Student: The target is an antitoxin Xre/MbcA/ParS-like toxin-binding domain-containing protein from Gammaproteobacteria, or possibly one domain of it. Where does our 71-residue minibinder sit on it?

Target sequence: MRTTSEKTVKQRMILAKAVLAAAERLGLTQDQLALILSIDSVKTLTSLELDPTSKQGELALTLIRITISLDALTGGDTAWMQHFMKLPNKLTADIPMEQIQNTQGLATILQFVEGLQAKL

Starting binder sequence: MTPEQKKAFLELRAEFKKKFDKMFAAYEALMAAVAGEGPSSPAALKIERDHVKKMDKLLEDYFEKAMKILS

Co-folded model of the target and the binder:
Amino acid sequence: MRTTSEKTVKQRMILAKAVLAAAERLGLTQDQLALILSIDSVKTLTSLELDPTSKQGELALTLIRITISLDALTGGDTAWMQHFMKLPNKLTADIPMEQIQNTQGLATILQFVEGLQAKL
Amino acid sequence: MTPEQKKAFLELRAEFKKKFDKMFAAYEALMAAVAGEGPSSPAALKIERDHVKKMDKLLEDYFEKAMKILS
């Protein structure tokens, strides 16, 4: 019981730290990250703790999955990852950085990169 | 994914990383050469537009080829 509760708190803290790292690798500003996650401010993410089952937590997990897949597709090259995010992409039909600003676009980018990465 | 598909993908990724690094380094060198003119100067804007066109094509080619290998 206590061990399960401690794992839940740890998971929430790990999620918050992971999404901050993902945003940095993708080249997102703190304001962009806050908008994507539907939170008021990124400054409290380490103290905010993100519940993986909440809407904000689900959005963070999606962004992290995009980052992991893109990292695998680019060999971990941060500049390459950031160019993917900022440039028009005919295969996703828009600019990924702009697409992830809403839930449908976030899902579209996830499906694209995970669809390729999962075949790895 | 077959061992053959994995090998082909890794070779493709390595090839395109070299192309990406060369293209990005060239862009950075050109932007450094005009840094004194400011980021909104005609020279800087042209370098940016040319880089975007080249990189857009490179990334499109990479992902299209990756999709074919992994399909």

Tutor: Its two helices lie against a largely helical site, which includes the target's hydrophobic Leu73, Trp80, Phe84 and Leu116 and its polar Asp77 and His83. All structures and binding effects here are computed, and would need confirming by experiment. Each mutant is compared with the template, meaning the best binder so far.

Student: What does Ala66→Tyr do in the binder's second helix?

Tutor: It is predicted to be damaging. Alanine only grazes the target's Leu116, and with tyrosine the binder cannot be placed reliably. The large ring may not fit there.

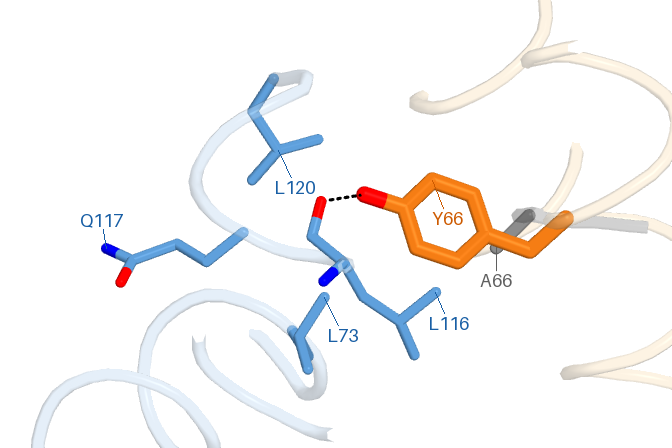
Ala66→Tyr, with the old side chain gray, the new one orange, and target Leu73, Leu116, Gln117 and Leu120 blue. Throughout, dashed lines are the polar contacts of just the one model drawn; only those that persist from model to model count as bonds in the text.

Student: And His51→Asn, on the same helix?

Tutor: That scores below the template. Histidine hydrogen-bonds to the target's His83, while the mutant has no dependable binding arrangement. Losing that bond may be more than this template can absorb.

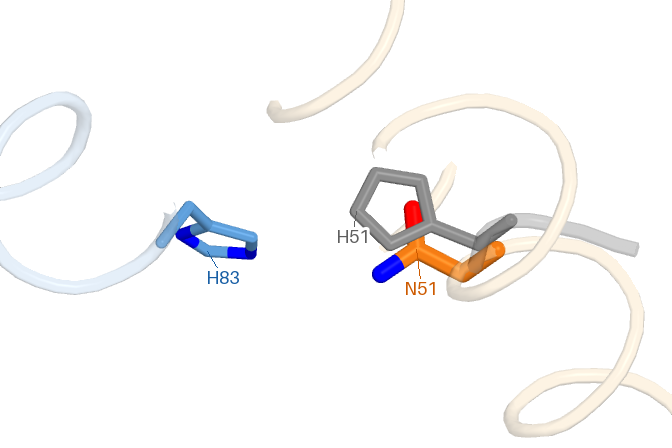
His51→Asn beside target His83.

Student: What about Phe9→Tyr, in the first helix?

Tutor: Predicted affinity decreases. Phenylalanine rests against the target's Leu73 and Leu120. The mutant's contacts are uncertain, but a polar hydroxyl plausibly sits poorly between two leucines.

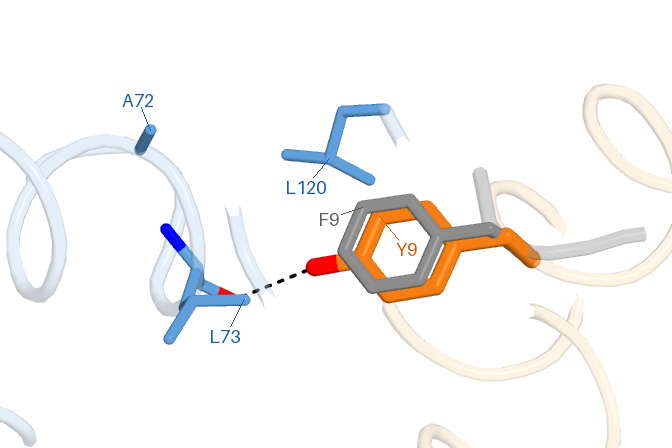
Phe9→Tyr with target Ala72, Leu73 and Leu120.

Student: How does His51→Gln fare?

Tutor: It is expected to hurt. Glutamine reaches farther than asparagine, yet no trustworthy complex emerges. On this template, neither amide appears to replace histidine's bond to target His83.

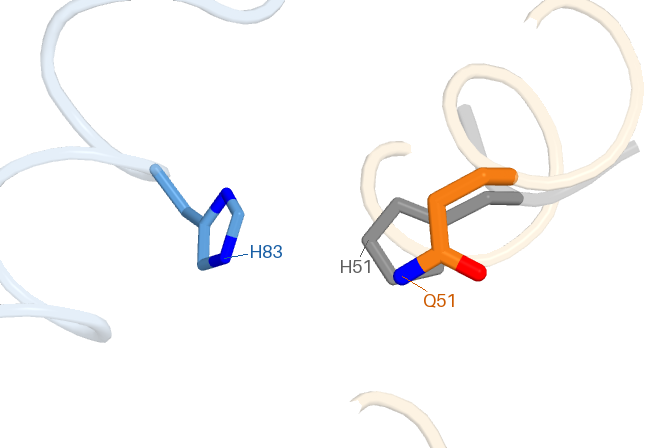
His51→Gln beside target His83.

Student: What happens with Phe20→Tyr?

Tutor: The mutant scores below the template. This first-helix ring lies against the target's Ala79, Trp80 and His83. With tyrosine the binder's placement is unclear, perhaps because burying a hydroxyl without a partner is costly.

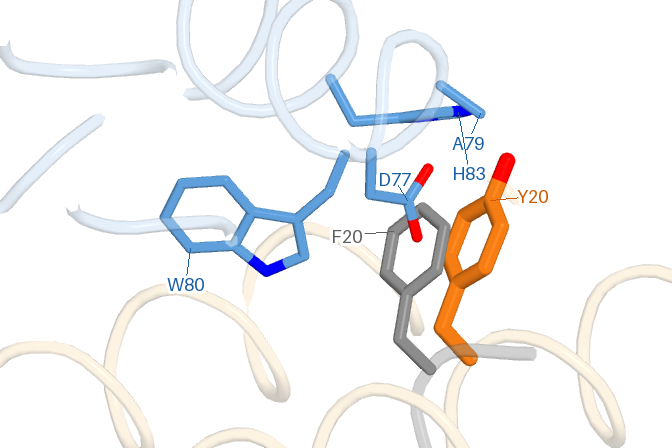
Phe20→Tyr with target Asp77, Ala79, Trp80 and His83.

Student: And Lys17→Ser, a turn earlier?

Tutor: That is predicted to be damaging. Lysine forms a salt bridge with the target's Asp77 and leans on its Trp80. Serine is probably too short to do much with either, though the modelled complex is too uncertain to show it.

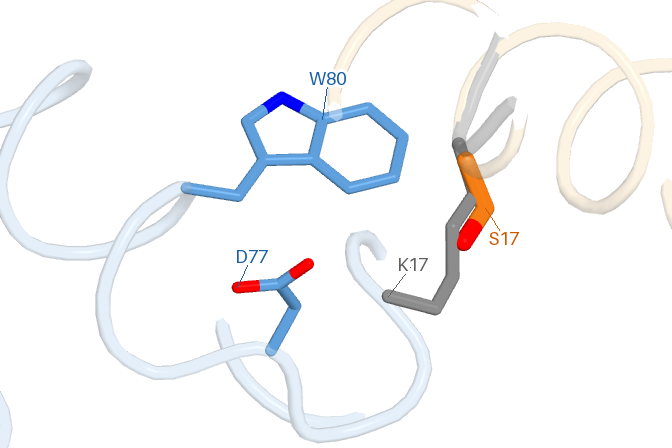
Lys17→Ser near target Asp77 and Trp80.

Student: What does Phe20→Met give?

Tutor: Predicted affinity decreases, and no convincing fit emerges. Methionine is hydrophobic but lacks a flat face to offer target Trp80 and His83. Together with the tyrosine result, this suggests a preference for a plain aromatic ring.

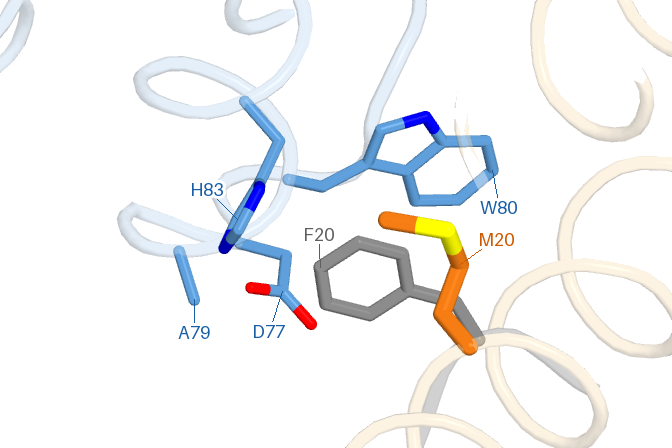
Phe20→Met with target Asp77, Ala79, Trp80 and His83.

Student: How about Phe24→Gln, farther along the first helix?

Tutor: It is expected to hurt. Phenylalanine contacts the target's His83, and the mutant cannot be positioned with confidence. A polar amide may be a poor substitute for nonpolar surface here.

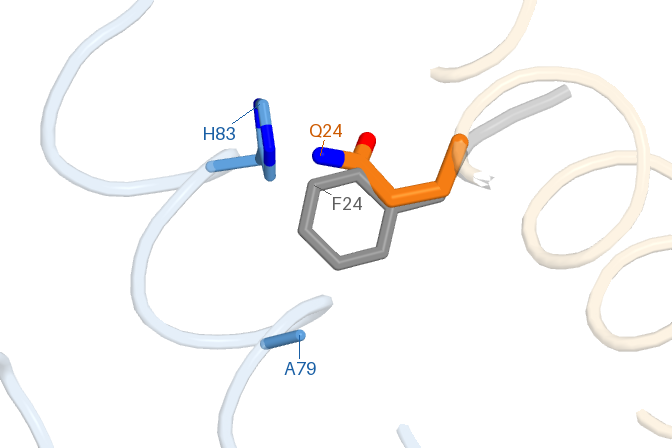
Phe24→Gln near target Ala79 and His83.

Student: And Leu70→Tyr, near the binder's C-terminus?

Tutor: It scores below the template, which is still the starting binder. The leucine nestles among the target's Leu116, Lys119 and Leu120. Tyrosine may be too bulky, but there is no reliable structure to check that against.

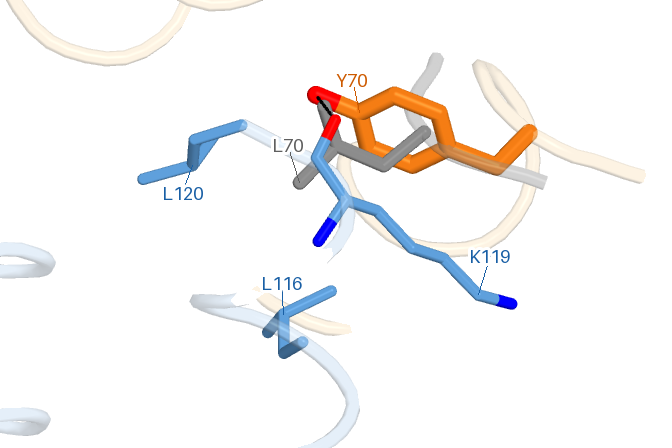
Binder Leu70→Tyr with target Leu116, Lys119 and Leu120.

Student: What does Phe24→Leu do?

Tutor: It is predicted to be advantageous, and this mutant becomes the template. Where the ring lay against target His83, leucine only brushes His83 and Ala79, so the contacts do not explain the gain. Leucine stays nonpolar, unlike glutamine, and favors helices more than phenylalanine, which may help.

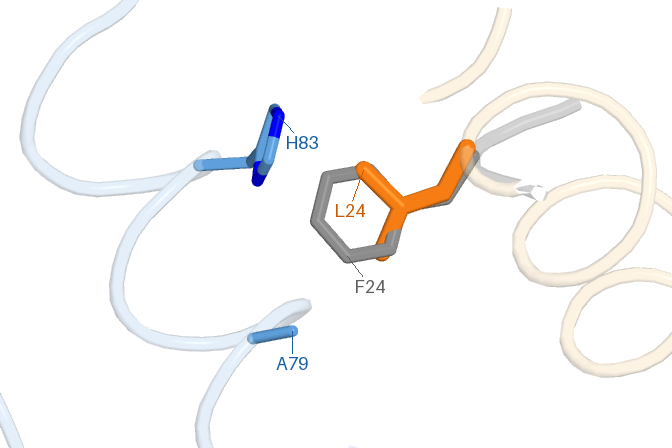
Phe24→Leu near target Ala79 and His83.

Student: What about Glu64→Leu, in the second helix?

Tutor: Predicted affinity increases, and the swap is carried forward. Both side chains touch the target's Leu91. The likely difference is chemical, as that hydrophobic loop residue now faces another leucine instead of a charged group that prefers water.

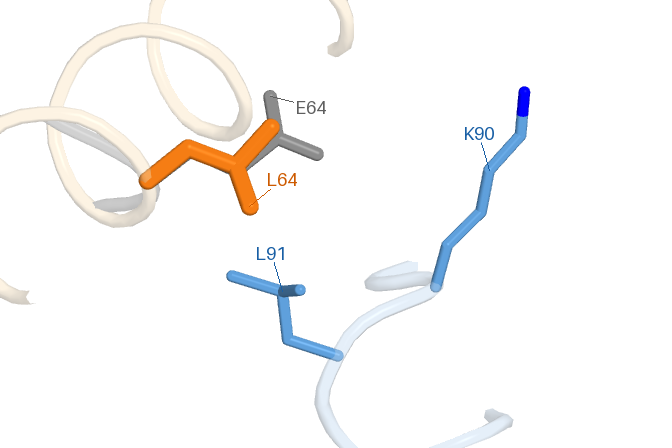
Glu64→Leu beside target Lys90 and Leu91.

Student: And Asp56→Ser, on that same helix?

Tutor: This scores far above the template and replaces it. Aspartate makes only glancing contact with the target's Leu87 and Pro88, whereas serine hydrogen-bonds to the Pro88 backbone. Binder Val52 also gains contact with that proline, and binder Glu60 now touches target Asn89 and hydrogen-bonds to the backbone of target Lys90. Serine can donate a hydrogen bond to a carbonyl, which charged aspartate cannot, and its small size probably lets the helix settle against the loop.

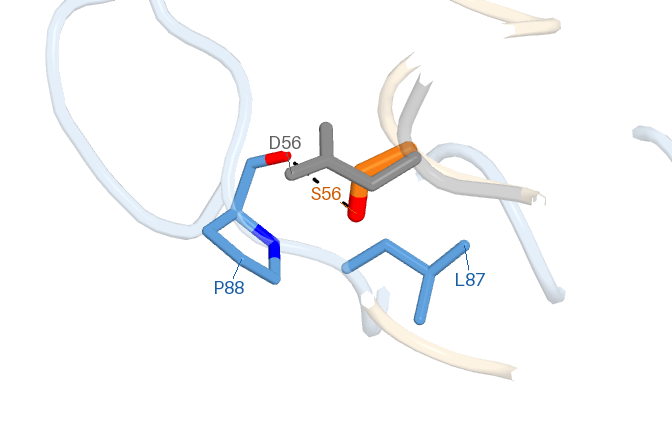
Asp56→Ser beside target Leu87 and Pro88.

Student: How does Phe9→Met compare with this template?

Tutor: It is expected to hurt. The ring touches both Leu73 and Leu120 of the target, but methionine hardly reaches Leu120. Binder Arg13 also loses contact with target Thr74, and binder Lys17 with target Trp80, suggesting that the ring helps seat the first helix.

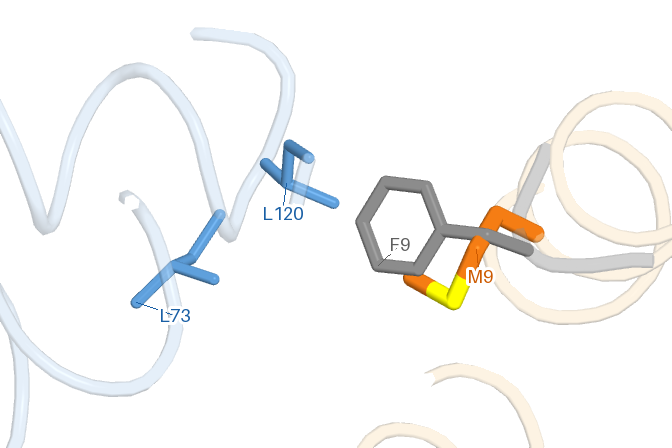
Phe9→Met with target Leu73 and Leu120.

Student: What happens with Lys17→His?

Tutor: It is predicted to be tolerated, with no clear gain, so lysine stays. Histidine keeps contact with the target's Asp77 and Trp80, trading the salt bridge for a hydrogen bond to Asp77. Given the serine result, reach may matter more than charge, though the templates differ.

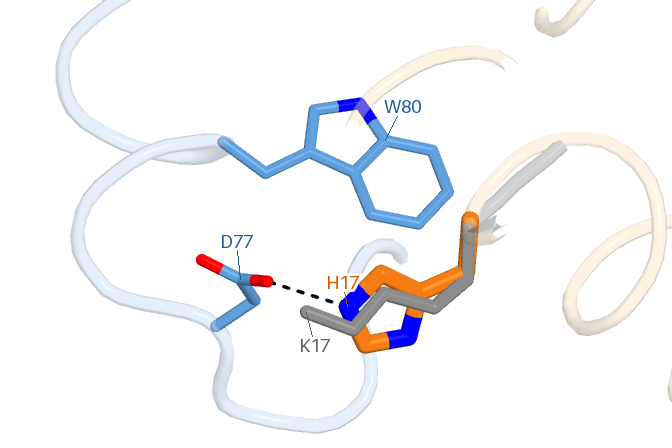
Lys17→His near target Asp77 and Trp80.

Student: And His51→Gln, now on the current template?

Tutor: This time it scores about level, and histidine stays. The hydrogen bond to target His83 disappears and glutamine finds no lasting partner, while binder Leu24 gains contact with His83. The improved interface may depend less on that bond, so a swap's effect can change with its background.

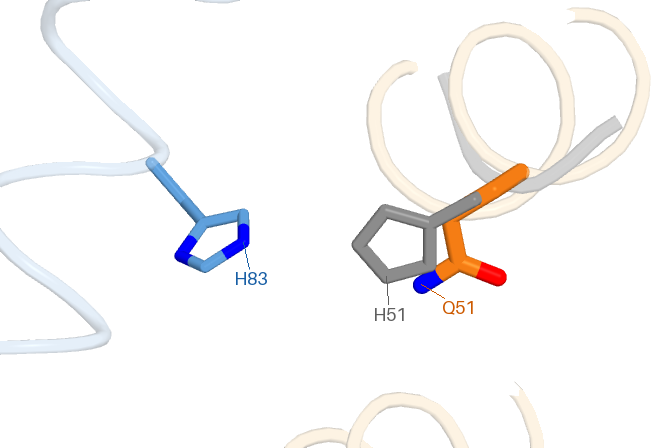
His51→Gln beside target His83.

Student: What about Asp21→His, in the first helix?

Tutor: Predicted affinity is essentially unchanged, so the template stands. Aspartate sits near the target's Asp77, negative beside negative, whereas histidine touches it and forms a hydrogen bond. However, binder Lys17 loses its contact and salt bridge with Asp77, and binder Phe63 parts from target Leu73. The gains and losses may cancel.

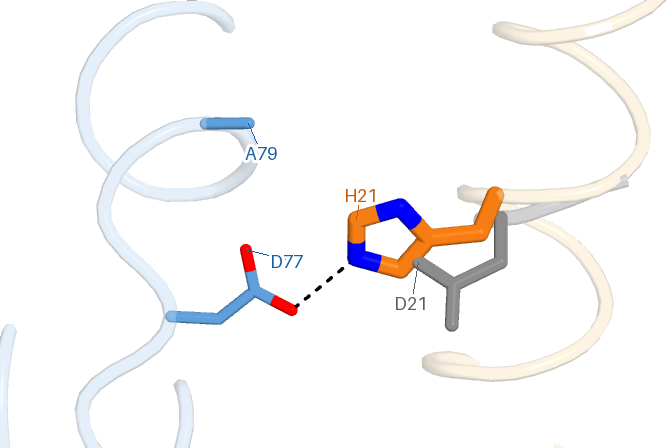
Asp21→His near target Asp77 and Ala79.

Student: How does Phe63→Ile fare in the second helix?

Tutor: It is predicted to be damaging. Phenylalanine fits among the target's Leu73, Phe84, Phe112 and Leu116. Isoleucine exchanges the Leu73 contact for target Leu91 and keeps the others, while binder Leu70 loses target Leu116. The smaller, branched side chain seems to fill this hydrophobic patch less well.

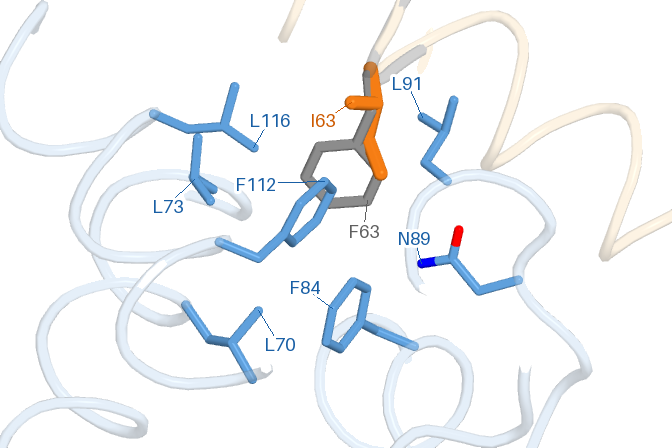
Phe63→Ile amid target residues including Leu73, Phe84, Leu91, Phe112 and Leu116.

Student: And Met1→Ala, in the binder's N-terminal loop?

Tutor: That is predicted to be tolerated, but scores about the same and is not kept. Both residues touch the target's Leu120, and alanine adds a backbone-to-backbone hydrogen bond with target Lys119. The long side chain appears dispensable.

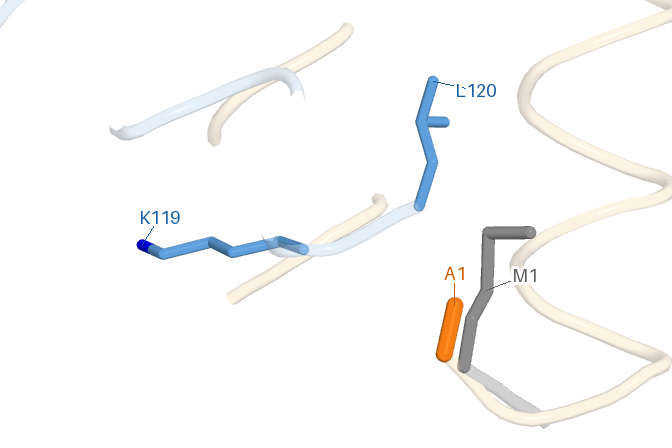
Met1→Ala beside target Lys119 and Leu120.

Student: What does Ala66→Ile do?

Tutor: It is expected neither to help nor to hurt, so alanine remains. Alanine skims target Leu116, and isoleucine skims Leu73 as well. Meanwhile, binder Lys17, Phe63 and Leu70 lose close packing with target Asp77, Leu73 and Leu116, respectively. The position seems to accept moderate bulk without profiting from it.

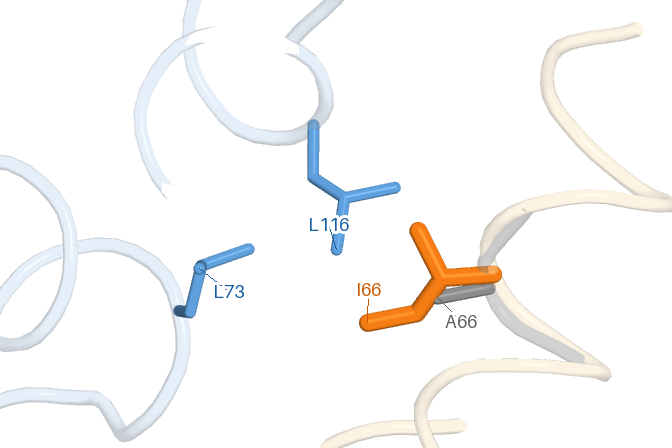
Ala66→Ile near target Leu73 and Leu116.

Student: Which design comes out best overall?

Tutor: The mutant carrying Phe24→Leu/Asp56→Ser/Glu64→Leu. It scores far above the starting binder, and its interface is predicted with confidence.

Its sequence: MTPEQKKAFLELRAEFKKKFDKMLAAYEALMAAVAGEGPSSPAALKIERDHVKKMSKLLEDYFLKAMKILS

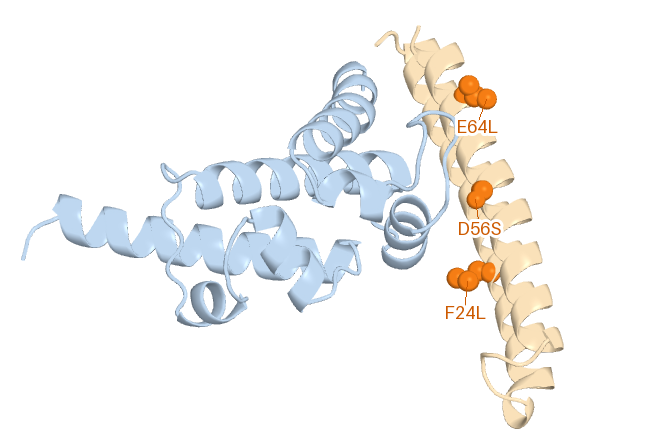
The whole final complex, with the target pale blue, the binder pale orange, and the side chains from Phe24→Leu/Asp56→Ser/Glu64→Leu as orange spheres.

Student: So what does this target want from a binder?

Tutor: The predictions favor a well-fitted hydrophobic face. That means binder Phe9 against target Leu73 and Leu120, Phe20 against target Trp80 and His83, and Phe63 in the patch around target Phe84 and Phe112. Leucine is favored at binder positions 24, 64 and 70. Binder Arg13, Phe16, Leu59 and Tyr62 also surround target Trp80, though no swap tests them.

Among polar contacts, the predictions favor a small hydrogen-bond donor, serine, at binder position 56 for the target's Pro88 backbone, and lysine or histidine at position 17 to reach target Asp77 and Trp80. Binder His51 appears to matter more when the rest of the interface is predicted to be weaker.

On the binder, they argue against acidic residues at 56 and 64, tyrosine at 9, 20, 66 and 70, serine at 17, glutamine at 24, and giving up the aromatic rings at 9, 20 and 63.